The target is a SufE family protein from Candidatus Karelsulcia muelleri.

Target sequence: MNSHSLIHREKQILHIFSTLKSKKNISKYLIYVGKKINYSPFFLNKNNLLSGCQTKIWLFFFYKKKYLFILSYSDSIIIRALTFFLTKIYSNNLPLNIINYSSVLLKNKILKSFFSNQKNNALQIIINRIRYQAVKSLI

Starting nanobody, numbered sequentially rather than by an antibody scheme: QVQLVESGGGLVQPRGSLRLSCAASGFTVSDALTSWYRQAPGKEREMVSTILPNDNTTNYSDSVKGRFTISRDNAKNTVYLHMNSLKPEDTAVYYCNAVLMLPGPWGQGTQVTVSS

All structures and binding outcomes here are computational predictions, and none comes from an assay.

Candidate 1 introduces p.Asn59Trp into CDR2 of the starting nanobody, our first template, and its predicted grip on the target loosens greatly. Asn59 hydrogen-bonds to the backbone of target Thr19 and rests against Lys21. The variant has no reliable docked model, so we can only infer that a bulky indole is hard to accommodate among these particular neighbours.

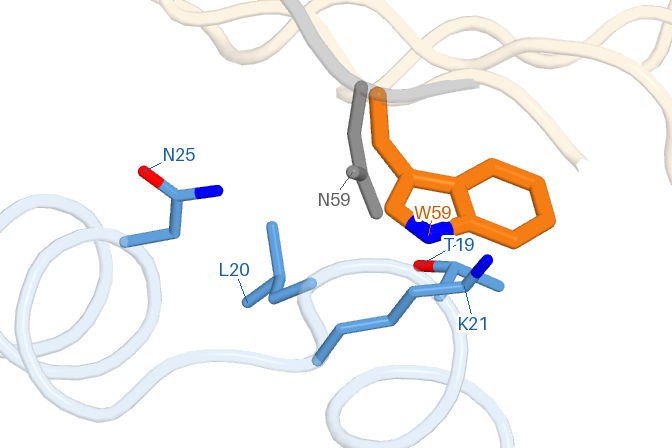
The p.Asn59Trp variant is laid onto the template's pose near Thr19, Leu20, Lys21 and Asn25, with the old side chain gray, the new one orange and target residues blue. Throughout, dashed lines are the polar contacts of just the one model drawn; the description keeps to bonds found in a majority of the models.

Candidate 2 combines p.Asp31Asn in CDR1 with p.Asn59Arg, and predicted recognition of the target is much poorer. Asp31 makes a backbone hydrogen bond to target Tyr32, while Asn59 lies beside target Lys21. No dependable pose emerges. Removing a negative charge and adding a positive one may both be unhelpful on a lysine-rich surface, but we cannot separate the effects.

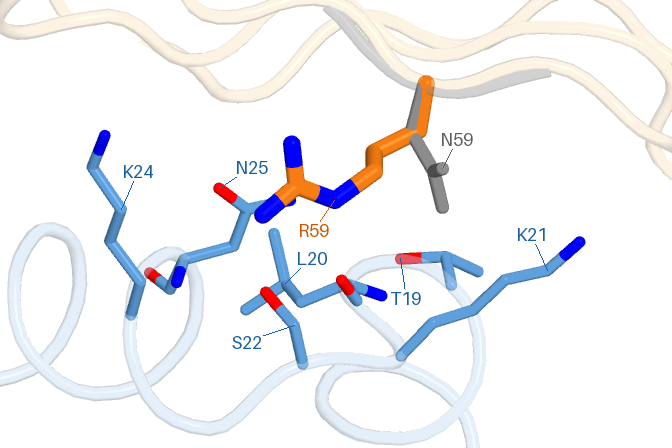
The p.Asn59Arg mutation is overlaid on the template's pose, with target Thr19, Leu20, Lys21 and Asn25 nearby.

With p.Pro53Leu in CDR2 and p.Leu102Tyr in CDR3, candidate 3 likely ranks far below the template as a binder. Pro53 sits against target Tyr29 and Tyr32, and Leu102 against Phe84, Phe85 and Lys88. The variant cannot be placed with confidence, and because two separate patches change at once, neither mutation can be singled out.

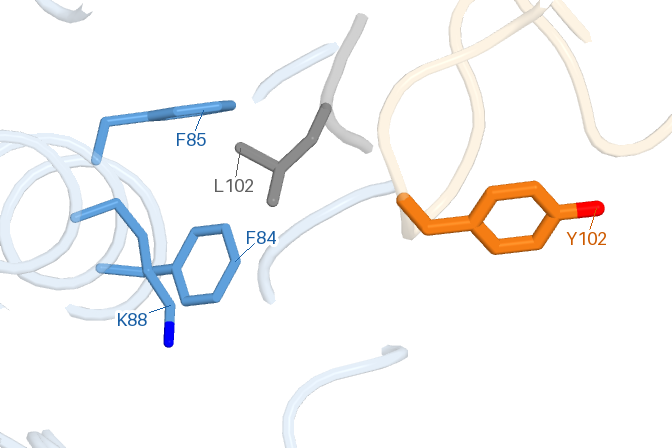
The p.Leu102Tyr mutation is superposed on the template's pose beside target Phe84, Phe85 and Lys88.

Candidate 4 carries p.Asp31Glu and, in CDR3, p.Pro103Asn, and its predicted grip tightens. Glu31 keeps the backbone hydrogen bond to target Tyr32 and, being longer by a methylene, reaches Lys36 to form a salt bridge. Asn103 only grazes target Gln12, where proline lay against both Gln12 and Ile16.

The rest of CDR3 adjusts too. Met101 gains a backbone hydrogen bond to target Tyr29 and leaves Val33, while Leu102 picks up target Ile13. The gain could come from the salt bridge, from a loop freed of proline's constraint, or from both. Both mutations enter the template.

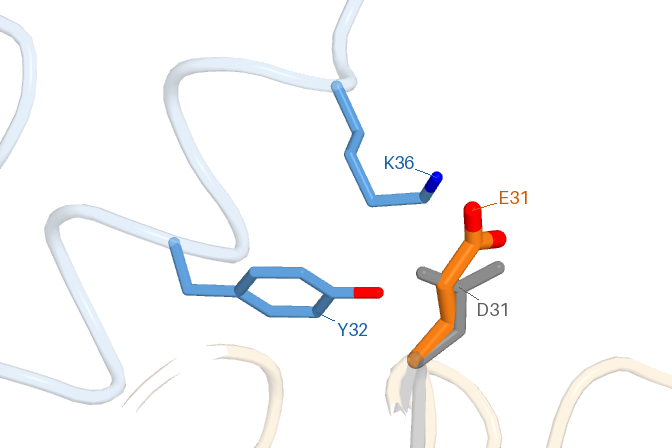
The p.Asp31Glu mutation is shown with target Tyr32 and Lys36.

Candidate 5 pairs p.Pro53Arg with p.Asp55Glu, both in CDR2, and modelled recognition is far poorer. In the template, Pro53 meets target Tyr29 and Tyr32, and Asp55 forms a salt bridge with Lys28. The variant's placement is uncertain. Glutamate keeps the charge but changes its reach, and arginine replaces a compact, rigid ring with a long cation, so either could disturb the loop.

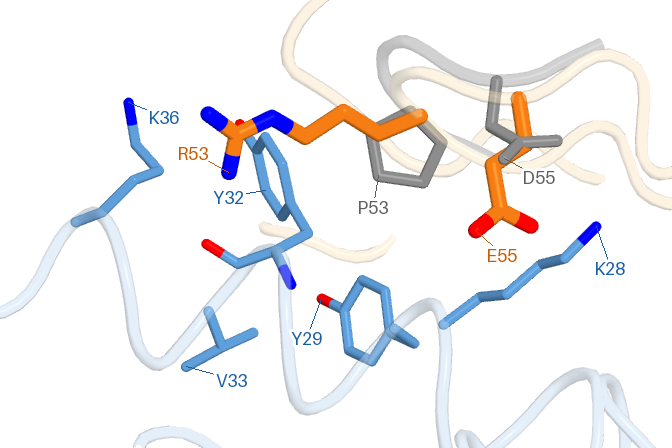
The p.Pro53Arg and p.Asp55Glu mutations are laid onto the template's pose near target Lys28, Tyr29 and Tyr32.

With p.Leu33Tyr in CDR1 and p.Thr50Ile in CDR2, candidate 6 likely falls well below the template. Leu33 nestles against target Leu20 and Tyr29, whereas Thr50 only brushes Thr19. No trustworthy complex is obtained. Both replacements add bulk, which makes crowding a plausible explanation.

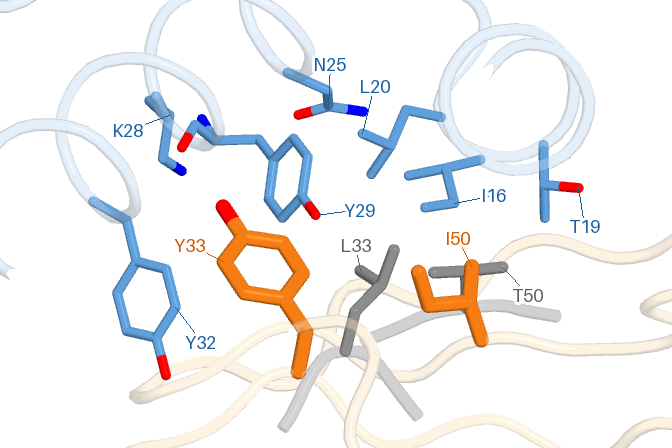
The p.Leu33Tyr and p.Thr50Ile mutations are shown with target residues including Thr19, Leu20 and Tyr29.

Candidate 7 makes p.Glu31Met and p.Asp55Gln, and the computed grip loosens sharply. The template's two carboxylates pair with target Lys36 and Lys28 respectively, and neither neutral replacement can form a salt bridge. Lost charge pairing is a reasonable inference, although there is no firm pose to check it against.

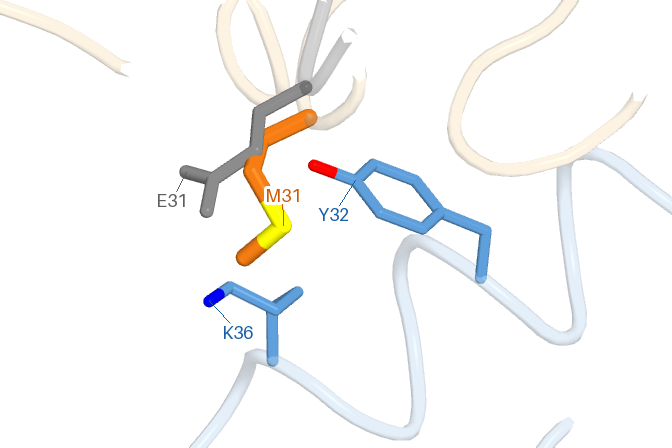
The p.Glu31Met mutation is shown beside target Tyr32 and Lys36.

In candidate 8, p.Asp55Phe alone, predicted recognition is poorer. Phe55 still lies against target Lys28, but nonpolar contact replaces the salt bridge. This single mutation suggests that the binder gains more from pairing with the lysine's charge than from covering its hydrocarbon stem. The template keeps Asp55.

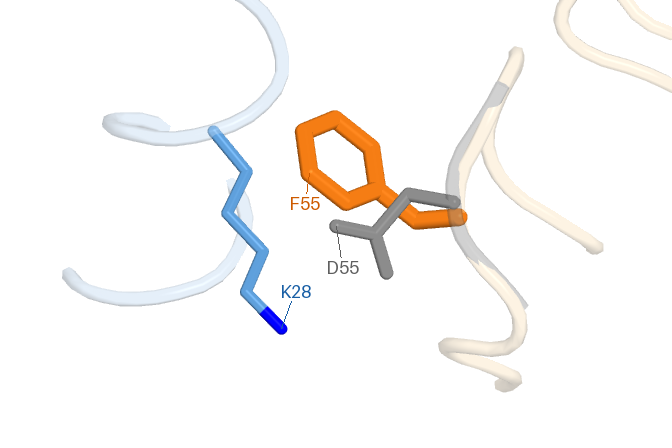
The p.Asp55Phe mutation is shown next to target Lys28.

With p.Thr50Val and p.Leu102Met, candidate 9 is expected to rank far below the template. Thr50 hardly meets target Thr19, while Leu102 contacts Ile13, Phe84, Phe85 and Lys88. The variant finds no convincing binding position. Valine removes a hydroxyl and methionine adds flexibility, but the contacts do not explain why such modest changes cost so much.

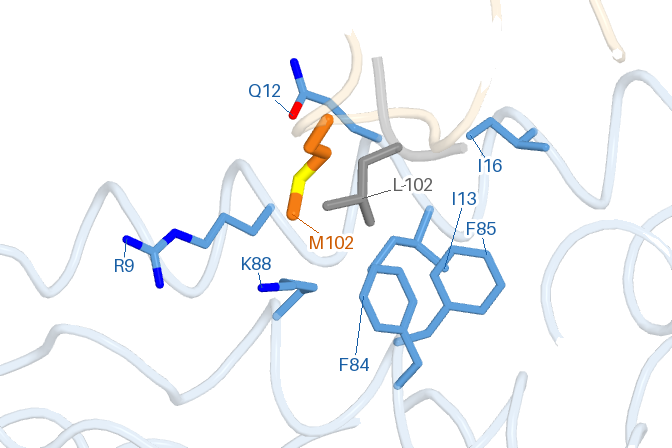
The p.Leu102Met mutation is shown among target residues including Ile13, Phe84, Phe85 and Lys88.

Candidate 10 combines p.Leu33Ile with p.Pro53Leu, and its predicted hold is much looser. Both original residues touch target Tyr29, with Leu33 also reaching Leu20 and Pro53 reaching Tyr32. The docking is unresolved. Since the replacements remain nonpolar, shape and loop geometry are likelier causes than polarity.

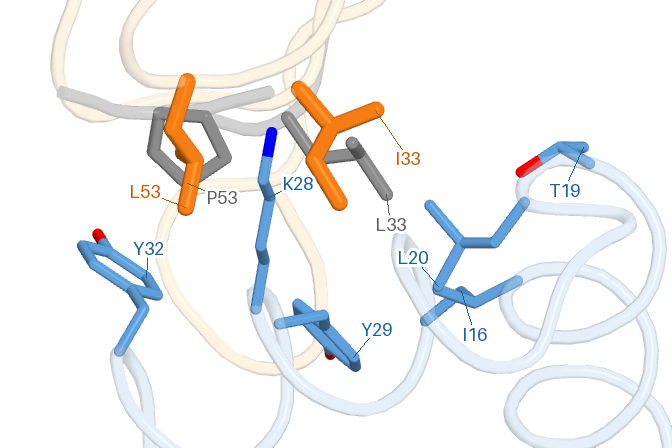
The p.Leu33Ile and p.Pro53Leu mutations are shown with target residues including Leu20, Tyr29 and Tyr32.

In candidate 11, p.Leu33Asp, recognition is predicted to be far poorer. No credible pose remains, and this time only one mutation is involved. Leu33 covers target Leu20 and Tyr29, where a short carboxylate would presumably lose that packing and pay to shed its water. An acid that suits a lysine need not suit the nonpolar patch next door.

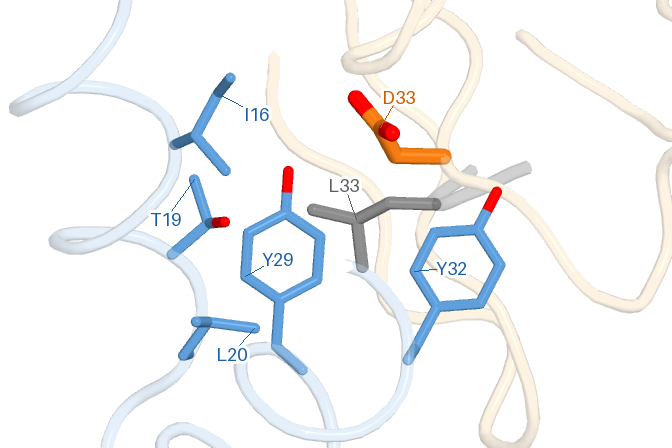
The p.Leu33Asp mutation is shown near target Ile16, Thr19, Leu20, Tyr29 and Tyr32.

With p.Leu102Tyr alone, candidate 12 likely ranks above the template. Tyr102 retains contact with target Phe84, Phe85 and Lys88 and gives up Ile13. It gains no new partner, so the benefit may lie in how an aromatic ring fits against the phenylalanines and the lysine's stem. Tyr102 joins the template.

Recall that candidate 3 contains the same mutation. Its poor showing may therefore reflect p.Pro53Leu, or the earlier background without Glu31 and Asn103.

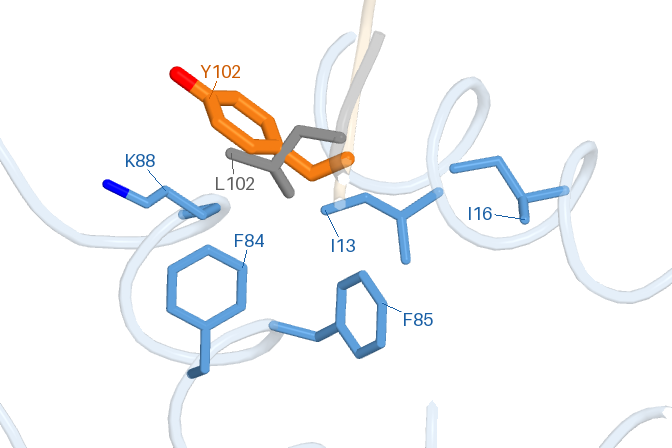
The p.Leu102Tyr mutation is shown with target Ile13, Ile16, Phe84, Phe85 and Lys88.

Candidate 13 brings together p.Ser30Ala in CDR1 and p.Asn59Trp, and the modelled grip slackens greatly. Position 30 has no lasting target contact before or after. In the current template, Asn59 hydrogen-bonds to target Asn25 and the backbone of Leu20, and touches Lys21. Trp59 keeps only the Lys21 contact.

Nearby, binder Leu33 and Thr50 settle against target Thr19, and framework Tyr37 moves its hydrogen bond from target His15 to Thr19. Here the indole appears to sacrifice polar bonds without finding a snug seat in return.

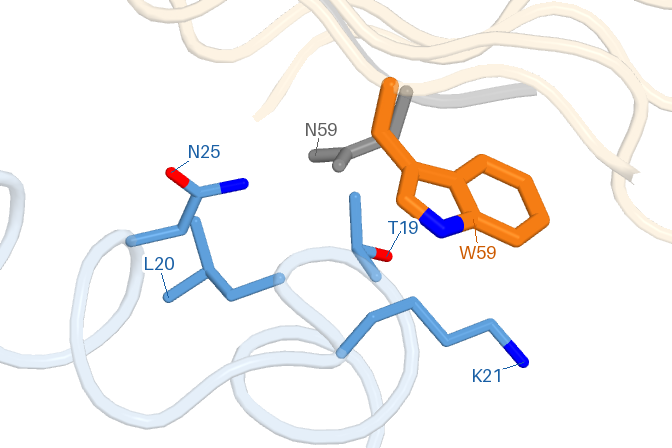
The p.Asn59Trp mutation is shown with target Thr19, Leu20, Lys21 and Asn25.

Candidate 14 makes p.Met101Phe and p.Tyr102Leu in CDR3, and computed recognition is much poorer. Met101 has a backbone hydrogen bond to target Tyr29 and lies along Lys36, Ile37 and Phe84, of which Phe101 keeps only Phe84. Leu102 retains target Phe85 but trades Phe84 and Lys88 for Gln12 and Ile13.

In CDR2, Asp55 loses its salt bridge to target Lys28 and Leu52 leaves Asn25, although Thr57 gains packing against Lys28. Such distant changes suggest that the whole binder shifts, perhaps because the rigid ring cannot follow methionine's path. The reversal at position 102 may also contribute.

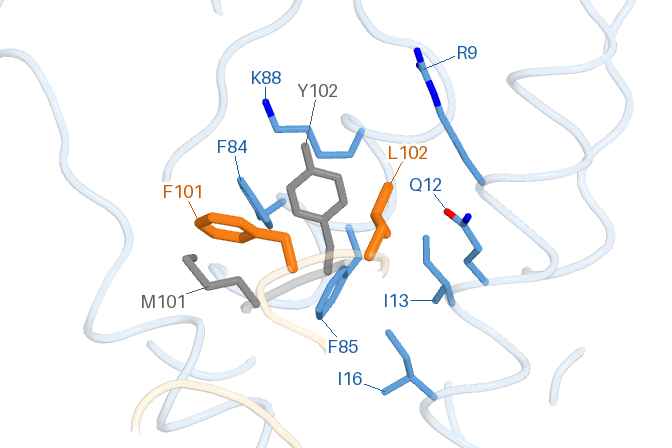
The p.Met101Phe and p.Tyr102Leu mutations are shown among target residues including Gln12, Ile13, Phe84, Phe85 and Lys88.

With p.Leu33Ile and, in CDR2, p.Asn54Glu, candidate 15 likely sits far below the template. Ile33 keeps target Tyr29 but loses Leu20, while Glu54 leans on Tyr32 just as asparagine does. Framework Met47 also loses target Thr19, and Asn59 loses Lys21. Isoleucine branches closer to the backbone and may fill the site less well, though the added charge at position 54 could matter too.

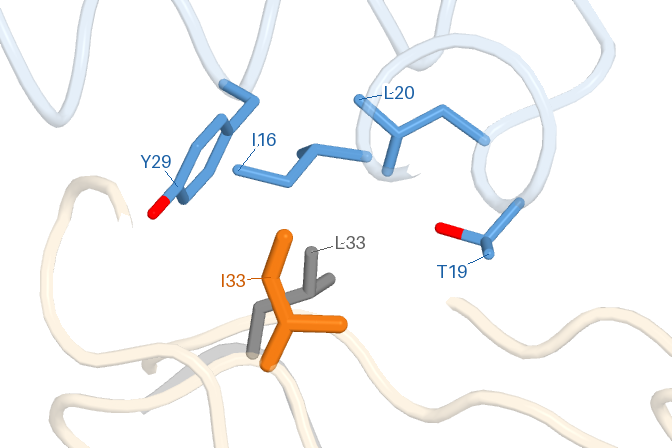
The p.Leu33Ile mutation is shown with target Ile16, Thr19, Leu20 and Tyr29.

Candidate 16 shortens two CDR2 side chains through p.Thr50Ser and p.Leu52Val, and its predicted grip weakens markedly. Ser50, like threonine, merely skims target Thr19. Leu52 spans target Leu20, Asn25 and Lys28, whereas valine reaches only Asn25.

Tyr37 gains a hydrogen bond to target Thr19 and Asp55 gains packing against Lys28, while Asn59 loses Lys21. The reduced reach at position 52 is the most visible explanation, but it is not tested alone.

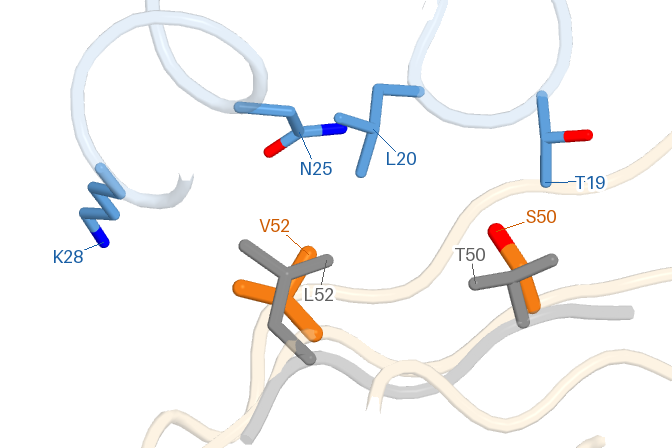
The p.Leu52Val and p.Thr50Ser mutations are shown with target Thr19, Leu20, Asn25 and Lys28.

In candidate 17, which pairs p.Thr50Gly with p.Asn59Trp, predicted recognition is better. Gly50 gives up threonine's faint contact with target Thr19. Trp59 replaces asparagine's hydrogen bonds and Lys21 contact with a hydrogen bond to the backbone of target Thr19 and packing across Thr19, Leu20 and Asn25.

Binder Tyr37 switches its hydrogen bond from target His15 to Thr19, while Asn97 now hydrogen-bonds to His15 and Trp106 rests against it. Met47 loses target Thr19, and Leu52 loses Leu20.

Compare candidates 1 and 13, where Trp59 fares badly with Thr50 still present. Removing that side chain plausibly opens room for the indole, although glycine is never tested alone. Both mutations are kept.

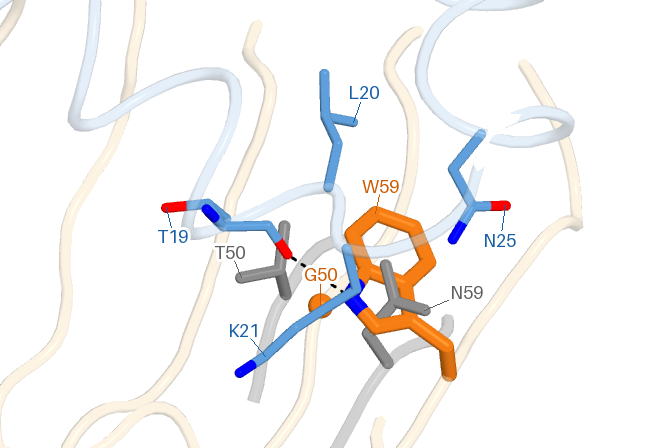
The p.Asn59Trp and p.Thr50Gly mutations are shown with target Thr19, Leu20, Lys21 and Asn25.

Candidate 17 is the best design overall, with a confidently modelled interface and predicted binding far better than that of the starting nanobody. It carries p.Asp31Glu, p.Thr50Gly, p.Asn59Trp, p.Leu102Tyr and p.Pro103Asn.

Final sequence: QVQLVESGGGLVQPRGSLRLSCAASGFTVSEALTSWYRQAPGKEREMVSGILPNDNTTWYSDSVKGRFTISRDNAKNTVYLHMNSLKPEDTAVYYCNAVLMYNGPWGQGTQVTVSS

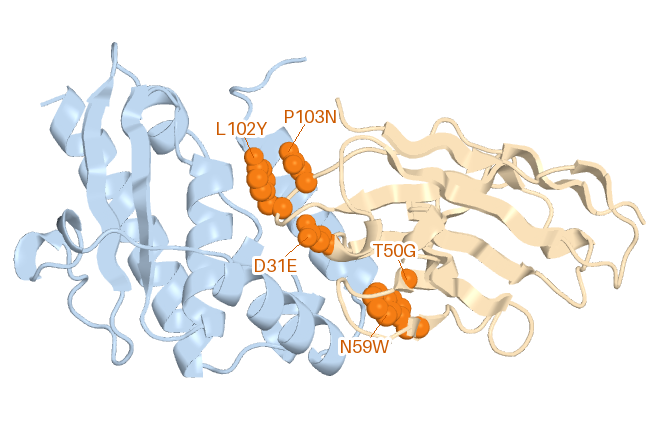
The whole final complex is shown with the target pale blue, the binder pale orange and side chains that differ from the start as orange spheres.

For this largely helical surface, the predictions favor well-fitted nonpolar side chains supported by specific polar bonds. Around target Thr19, Leu20, Lys28, Tyr29 and Tyr32, they favor leucines at binder positions 33 and 52, proline at 53, and tryptophan at 59 when glycine occupies 50. Against target Phe84, Phe85 and Lys88, they favor tyrosine over leucine at 102, beside a flexible methionine at 101 that reaches Lys36 and Phe84.

Among the polar contacts, they favor aspartate at binder position 55 to pair with target Lys28. Glutamate at 31 and asparagine at 103 are favored as a pair, though the final model retains only Glu31's backbone bond to target Tyr32, without the Lys36 salt bridge. Binder Tyr37, Asn97 and Trp106 complete the interface around target His15 and Thr19.

The predictions argue against an acid at binder position 33, loss of the charge at 55, and tryptophan at 59 while threonine remains at 50. With less certainty, because these mutations come only in pairs, they also disfavor reshaping Leu33, shortening Leu52, replacing Pro53 and putting phenylalanine at 101.